# Fitting a minibinder to serine acetyltransferase

How does a small, soluble protein hold on to a surface rich in greasy side chains? This site on serine acetyltransferase is mostly helical, with leucines and aromatic rings interspersed with a few polar groups. A binder must complement both kinds of chemistry, and our 93-residue minibinder approaches with its first and third helices.

The target sequence is: MGVFSRIREDVAAARTHDPAARSNTEVFLAYSGLHAVWTYRLTNRLWRHGLRLPARLLSQFSRFLTGIEIHPGATIGRRLFIDHGMGVVIGETAELGDDVMLYHAVTLGGTSRHGVARGEKRHPTLEDGVTVGAGAKVLGPITIGAWSTIGANAVVTKDAPPSSLLVGIPAQARPAKPETAEHARGGNLLP

The starting binder is: DEEKEDLKLLIILLEFNYKIAKQRYEQQSKSGKHYYLIKEVLERVEKKLKEAKKLMKNAKNPKDIKKVKKEILEILKLFAQLQKLFEEDEEEQ

Computed backbone of the complex, before any changes:
């Protein structure tokens, strides 16, 4: 897939998720979430080719400019949309599928444990279509099944099957209603 | 080849981030401790970006590619300097 095709796809996804978006030009120029993702894609290529210091330097500058920290080592699918984005952190071994949506202040964080090797999987996997509400913390090498919704400020430390609704501290998973799952694909989750 | 295309994309992205940083500078208070130093560093980044683009356009062999990589690394070092200077000015508010 070409660079322009990926950018066009990302802009279209952002417009689908944000009813306030007025034009492709506005999205391209003003949406920090897209700037962070676009920069990440190149820092990830640098990282994979062993150019880790350049990748980290550019990633940190991007974090400064956007408020969004994406480690170059993360694996991220297509059409990631980060809404507002301030305070989002995506760790080195995080894995995100396609059509994932993150609100501001979301942490996809690792656990520190005795014996964890450098580079060992210690950050979450979010399968396709997962939506993570503002302020949520998803911690450890857990898997959140496709099309699940994580409520605002939830603290998620355990696996969840597809189409789950996860709320609370610690979060409890329950099957999402069909309407909730449909809204997660196209909008915000309400309490 | 793939490496050459990656370097071209990297230069484009560096220029994009430079423009965002320049816009942030233009919106910054002139009373910041590092206001004029930030301007000077931004000018150095712009010059290095022009040099990197020229070197990339004329690159014919691995030695030329090494020169491009050197310029890119210098730009990244200047970005780190910019980040520190911006953050120091913003913290004093």
């Amino acid at each position: 897939m070409g660079v322009f095709s990926r950018i066009r796809e990302d802009v279209a996804a952002a417009r689908t998720h944000d009813p306030a978006a007025r034009s492709n030009t506005e999205v391209f120029l003003a949406y920090s979430g897209l700037h962070a993702v676009w920069t990440y894609r190149l820092t990830n290529r640098l990282w994979r080719h062993g150019l880790r210091l350049p990748a980290r330097l550019l990633s940190q500058f991007s974090r400064f400019l956007t408020g969004i920290e994406i480690h170059p080592g993360a694996t991220i699918g297509r059409r990631l949309f980060i809404d507002h984005g301030m305070g989002v952190v995506i760790g080195e071994t995080a894995e995100l599928g396609d059509d994932v949506m993150l609100y501001h202040a979301v942490t996809l964080g690792g656990t520190s444990r005795h014996g964890v090797a450098r580079g060992e999987k210690r950050h979450p996997t979010l399968e396709d279509g997962v939506t993570v509400g503002a302020g949520a913390k998803v911690l450890g090498p857990i898997t959140i099944g496709a099309w699940s919704t994580i409520g605002a400020n939830a603290v998620v430390t355990k696996d969840a099957p597809p189409s789950s609704l996860l709320v609370g501290i610690p979060a409890q998973a329950r099957p999402a209603k069909p309407e909730t799952a449909e809204h997660a694909r196209g909008g915000n989750l309400l309490p | 080849d793939e490496e050459k295309e990656d370097l071209k994309l990297l230069i484009i992205l560096l220029e994009f981030n430079y423009k965002i940083a320049k816009q942030r500078y233009e919106q910054q208070s002139k009373s910041g401790k590092h206001y004029y130093l930030i301007k000077e560093v931004l000018e150095r980044v712009e010059k290095k970006l022009k040099e990197a683009k020229k070197l990339m356009k004329n690159a014919k062999n691995p030695k030329d590619i090494k020169k491009v990589k050197k310029e890119i690394l210098e730009i990244l070092k200047l970005f780190a300097q910019l980040q520190k200077l911006f953050e120091e000015d913003e913290e004093e508010q």

Every structure and outcome here is a computer prediction, with nothing measured in the laboratory. Mutations are always in the binder, and each mutant is compared with the template, meaning the best design so far.

## 1. What happens with E2Y and N17Y?

The predicted effect is positive, and this mutant becomes the template. On helix 1, Asn17 touches the target's Phe61 and Leu65. Tyr17 keeps both, adds Thr39, Leu58 and Ser62, and hydrogen-bonds to Thr39, Ser62 and the backbone of His35. Binder position 2, meanwhile, gives up its salt bridge to the target's Arg45 and is left only grazing the surface. Tyr17 probably drives the gain, its ring and hydroxyl suiting a mixed patch, though neither mutation is tested alone.

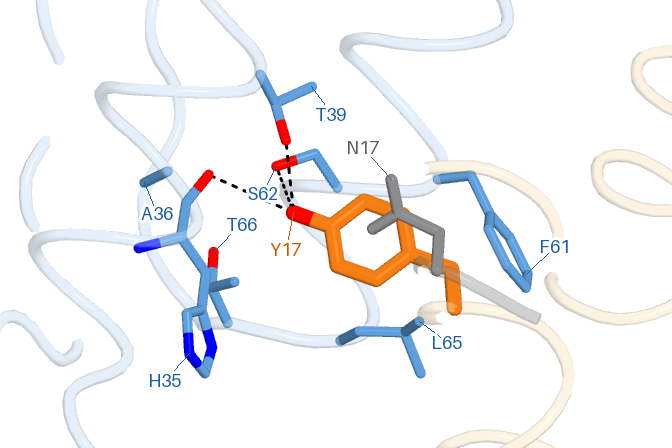
N17Y is shown with the old side chain in gray, the new one in orange and target residues, including His35, Thr39 and Ser62, in blue. Only one of the repeated predictions is pictured each time, with dashes for its possible hydrogen bonds; a bond that most other predictions lack is treated as absent in the text.

## 2. How do L13I and F79P fare?

Their predicted effect is strongly negative. Ile13 retains the leucine's contacts with the target's Thr39, Leu42 and Leu58. On helix 3, Pro79 still meets the target's Phe61 and adds Phe64, so these contacts explain little. Proline removes an aromatic ring and tends to distort helices, making it the likelier culprit.

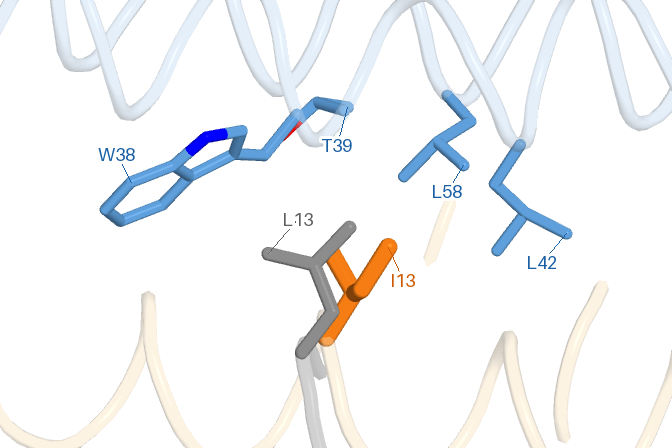
L13I is shown beside the target's Trp38, Thr39, Leu42 and Leu58.

## 3. What does F79K do by itself?

The predicted effect is sharply negative, and no reliable bound arrangement emerges. In the template, Phe79 rests against the target's Phe61. Lysine is comfortable in helices, so the trouble plausibly lies in replacing that ring with a flexible, charged chain.

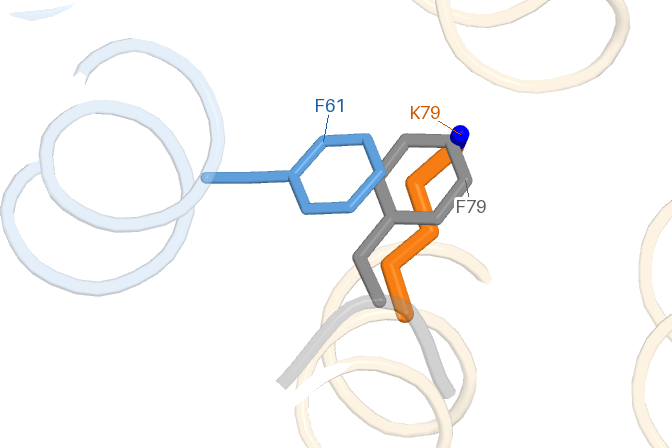
F79K is shown with the target's Phe61.

## 4. What comes of F16Y with F86L?

This pair has a large negative predicted effect, and the model cannot place the binder with confidence. The template's Phe16 lies against the target's His35, and its Phe86 against the target's Phe64. One ring gains a hydroxyl and the other is removed, but this mutant cannot tell us which matters more.

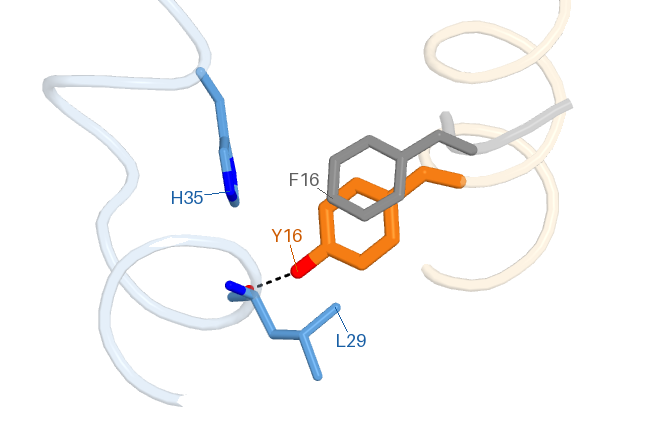
F16Y is shown near the target's Leu29 and His35.

## 5. Where do L76A and E90N lead?

They lead to a strongly negative predicted effect. Leu76, on helix 3, covers the target's Pro54, Leu57 and Leu58, whereas the shorter alanine misses Pro54. Glu90 only skims the target's Phe64, and Asn90 makes no lasting contact. Lost hydrophobic bulk at position 76 is the more likely cause.

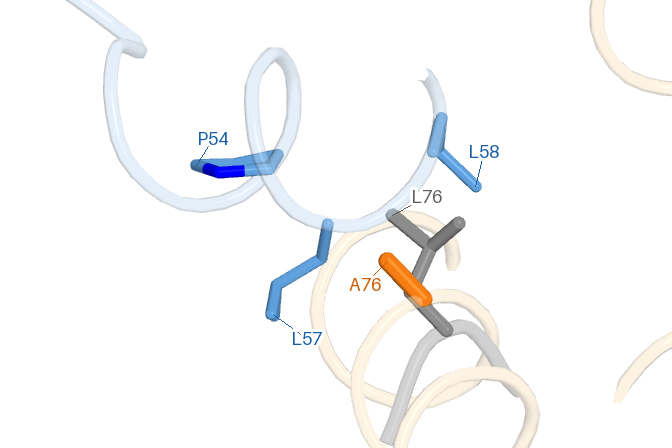
L76A is shown against the target's Pro54, Leu57 and Leu58.

## 6. What follows from E3L and L13M?

A positive effect is predicted, and both mutations enter the template. Leu13 touches the target's Thr39, Leu42 and Leu58; Met13 keeps Leu42 and trades the others for Trp38. Its long, flexible chain may settle well against the indole ring. Binder position 3 has no persistent contact before or after, which points to methionine without proving it responsible.

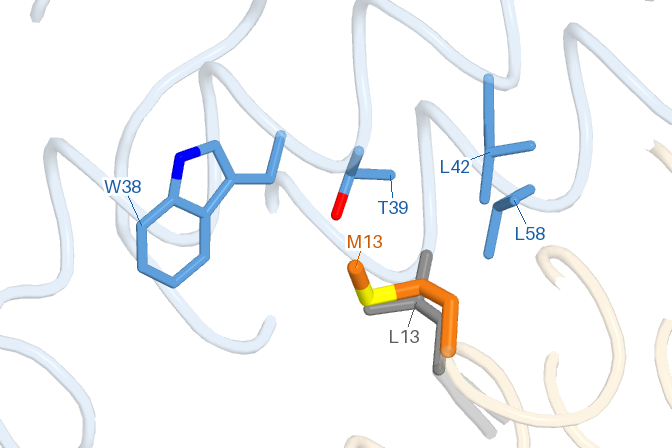
L13M is shown among the target's Trp38, Thr39, Leu42 and Leu58.

## 7. What about F16I and E87I?

The predicted effect is neutral, so the template stays. Binder position 16 shifts from the target's His35 to Phe28. Ile87 loses the glutamate's salt bridge to the target's Arg63 but still meets Phe64. Neither original side chain appears indispensable, although a gain could be masking a loss.

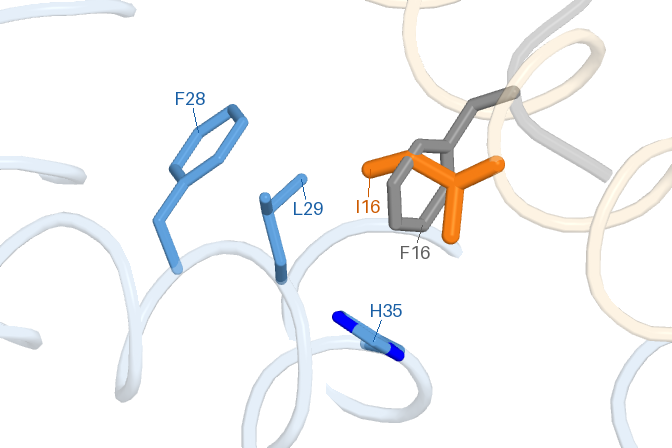
F16I is shown with the target's Phe28, Leu29 and His35.

## 8. How does M13V compare?

Here the predicted effect is negative. Valine keeps the contact with the target's Leu42 but does not reach Trp38. This lone mutation supports the idea that length matters at binder position 13, although valine's weaker preference for helices may contribute.

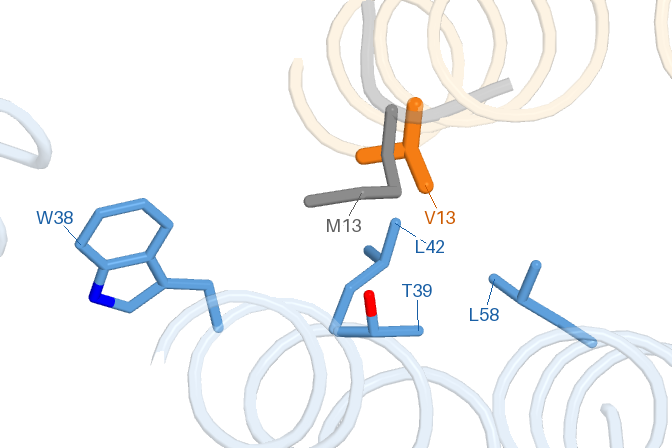
M13V is shown near the target's Trp38, Thr39, Leu42 and Leu58.

## 9. What does D6T change?

Its predicted effect is positive, and Thr6 joins the template. Asp6, on helix 1, leans on the target's Arg45 and forms a salt bridge with it. Threonine keeps the close contact and offers a hydrogen bond instead. An uncharged side chain may be easier to withdraw from water here, offsetting the lost charge pair.

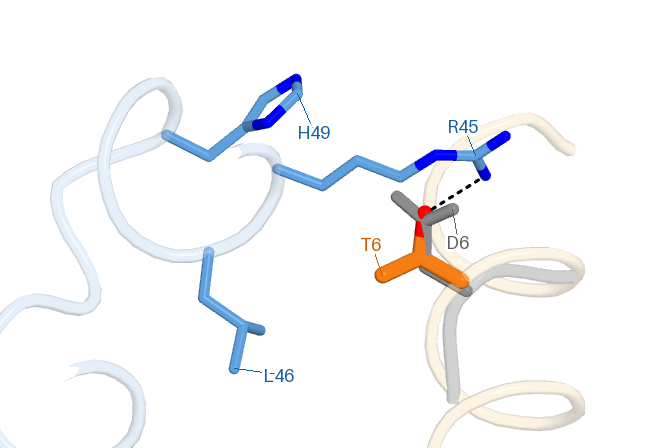
D6T is shown beside the target's Arg45, Leu46 and His49.

## 10. How does F16Y behave alone?

The effect is predicted to be negative. Tyr16 lies against the target's His35, as phenylalanine does, and adds a hydrogen bond to it. However, the binder's Tyr17 loses its bond to the His35 backbone. The new hydroxyl may disturb its neighbor's fit, a reminder that adding one bond can cost another.

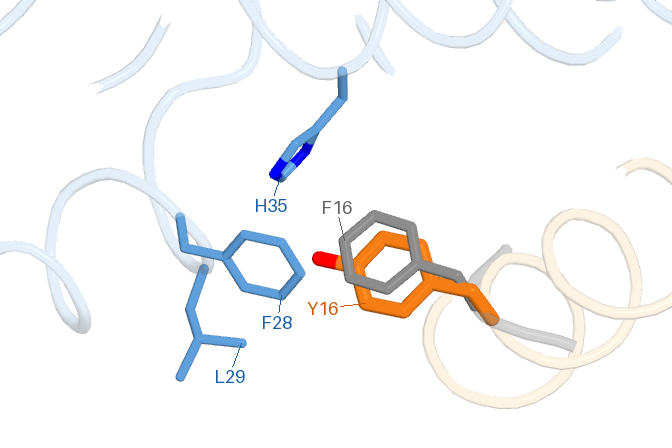
F16Y is shown with the target's Phe28, Leu29 and His35.

## 11. What results from I20V and F86L?

Together they have a negative predicted effect. Binder position 20 still touches the target's Leu65, and position 86 still touches Phe64. With the partners unchanged, the cause is unclear; both replacements are smaller and may cover them less fully.

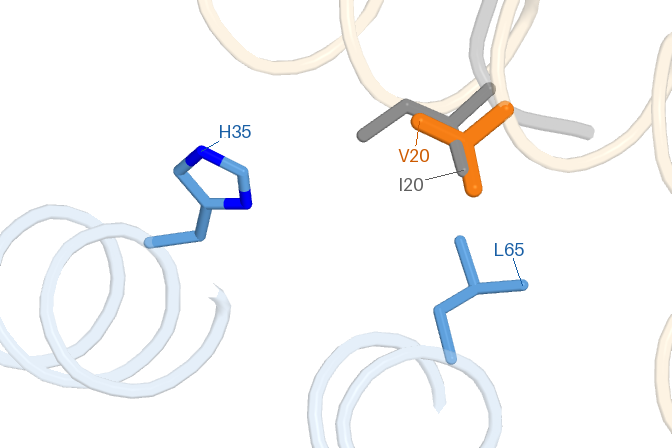
I20V is shown near the target's His35 and Leu65.

## 12. How do E5L and L14F turn out?

The predicted effect is essentially nil, and neither is kept. Glu5 forms a salt bridge with the target's Arg45, while Leu5 merely brushes Val3. Phe14 makes fuller contact with the target's Leu58 than leucine does, but the binder's Tyr17 loses that same partner. The packing may simply be redistributed.

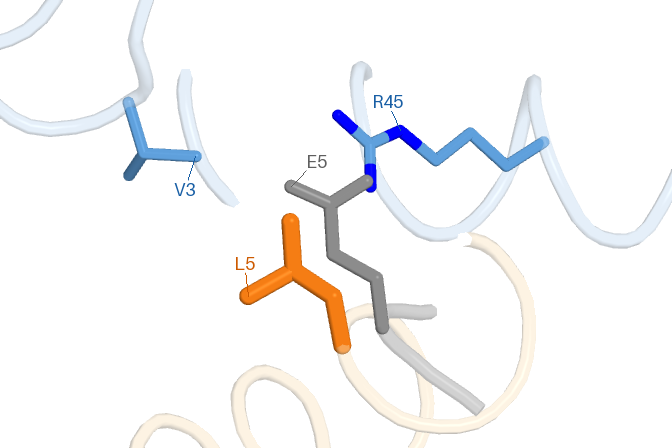
E5L is shown with the target's Val3 and Arg45.

## 13. What happens with L76K?

The predicted effect is heavily negative, leaving no dependable model of the complex. Leu76 faces the target's nonpolar Pro54, Leu57 and Leu58, none of which can compensate a charge. Taken with the alanine mutant, this suggests the position needs both bulk and hydrophobicity.

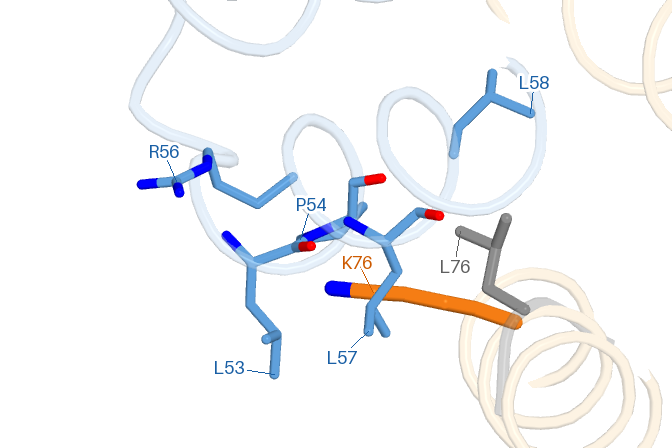
L76K, laid onto the template's pose, is shown near the target's Pro54, Leu57 and Leu58.

## 14. What do A21M and F79I bring?

They bring a large negative predicted effect. Ala21 hardly reaches the target's Phe61, whereas both Met21 and Ile79 press against it. Elsewhere, the binder's Tyr17 loses its hydrogen bond and packing with the target's Ser62, and its Ile20 leaves the target's Leu65. Methionine may crowd helix 1, or isoleucine may substitute poorly for the ring; the two cannot be separated.

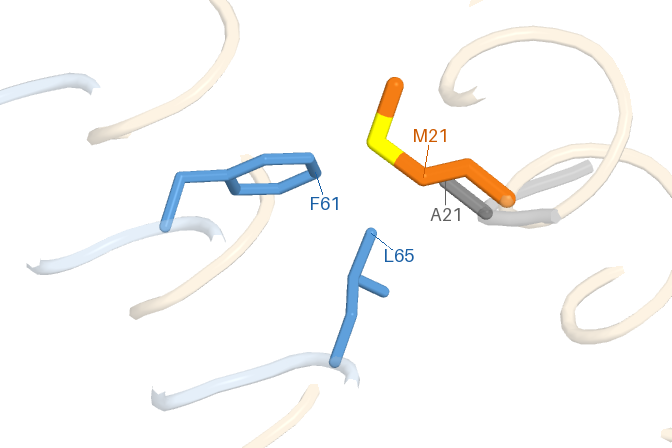
A21M is shown beside the target's Phe61 and Leu65.

## 15. How do L9G and L10V fare?

The predicted effect is positive, and the template takes both. Gly9 largely gives up the leucine's contacts with the target's Val3 and Leu42, while Val10 keeps Leu46 and adds Leu42. The binder's Leu3, Thr6 and Lys69 gain contacts with the target's His49, Leu46 and Leu51, respectively, though Thr6 loses its hydrogen bond to Arg45. Smaller side chains may let helix 1 settle differently, but neither mutation earns the credit alone.

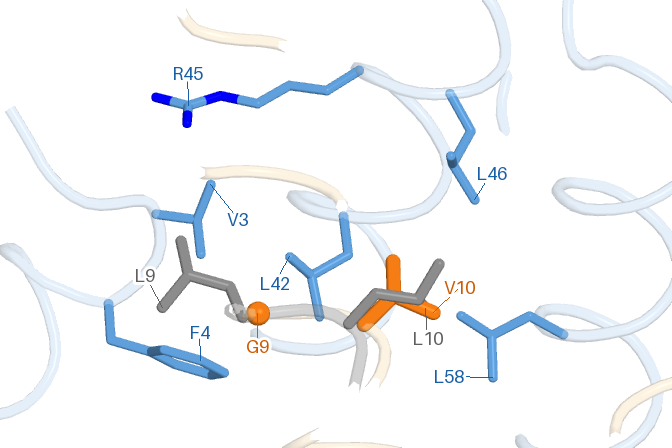
L10V and L9G are shown with target residues including Val3, Leu42 and Leu46.

## What does this target want from a binder?

The best design carries E2Y, E3L, D6T, L9G, L10V, L13M and N17Y. It is predicted to bind far better than the starting binder, with a confidently modelled interface.

Its sequence is: DYLKETLKGVIIMLEFYYKIAKQRYEQQSKSGKHYYLIKEVLERVEKKLKEAKKLMKNAKNPKDIKKVKKEILEILKLFAQLQKLFEEDEEEQ

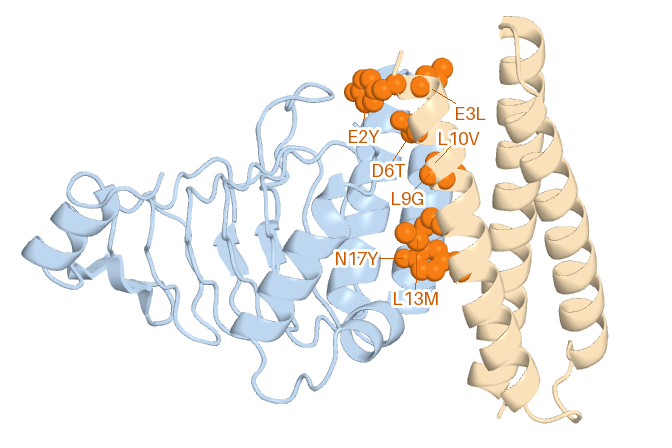
The final complex is shown with the target in pale blue, the binder in pale orange and side chains that differ from the start as orange spheres.

On helix 1, the predictions favor tyrosine at position 17, with its ring among the target's Leu58, Phe61 and Leu65 and hydrogen bonds to Thr39, Ser62 and the His35 backbone. They favor a long hydrophobic chain at 13 to reach the target's Trp38, threonine over aspartate at 6 beside Arg45, and the smaller glycine and valine pair at 9 and 10. Position 16 does better with a nonpolar side chain than with tyrosine.

On helix 3, they favor leucine at 76 over the target's Pro54, Leu57 and Leu58, and phenylalanine at 79 against Phe61. Less certainly, they support keeping the binder's Ile20 against the target's Leu65 and its Phe86 against Phe64.

The predictions argue against lysine at 76 or 79, valine at 13 and, more tentatively, a shortened side chain at 76 or proline within helix 3. Salt bridges at the margins appear replaceable, while mutants that disturb the hydrogen bonds of the binder's Tyr17 fare worse.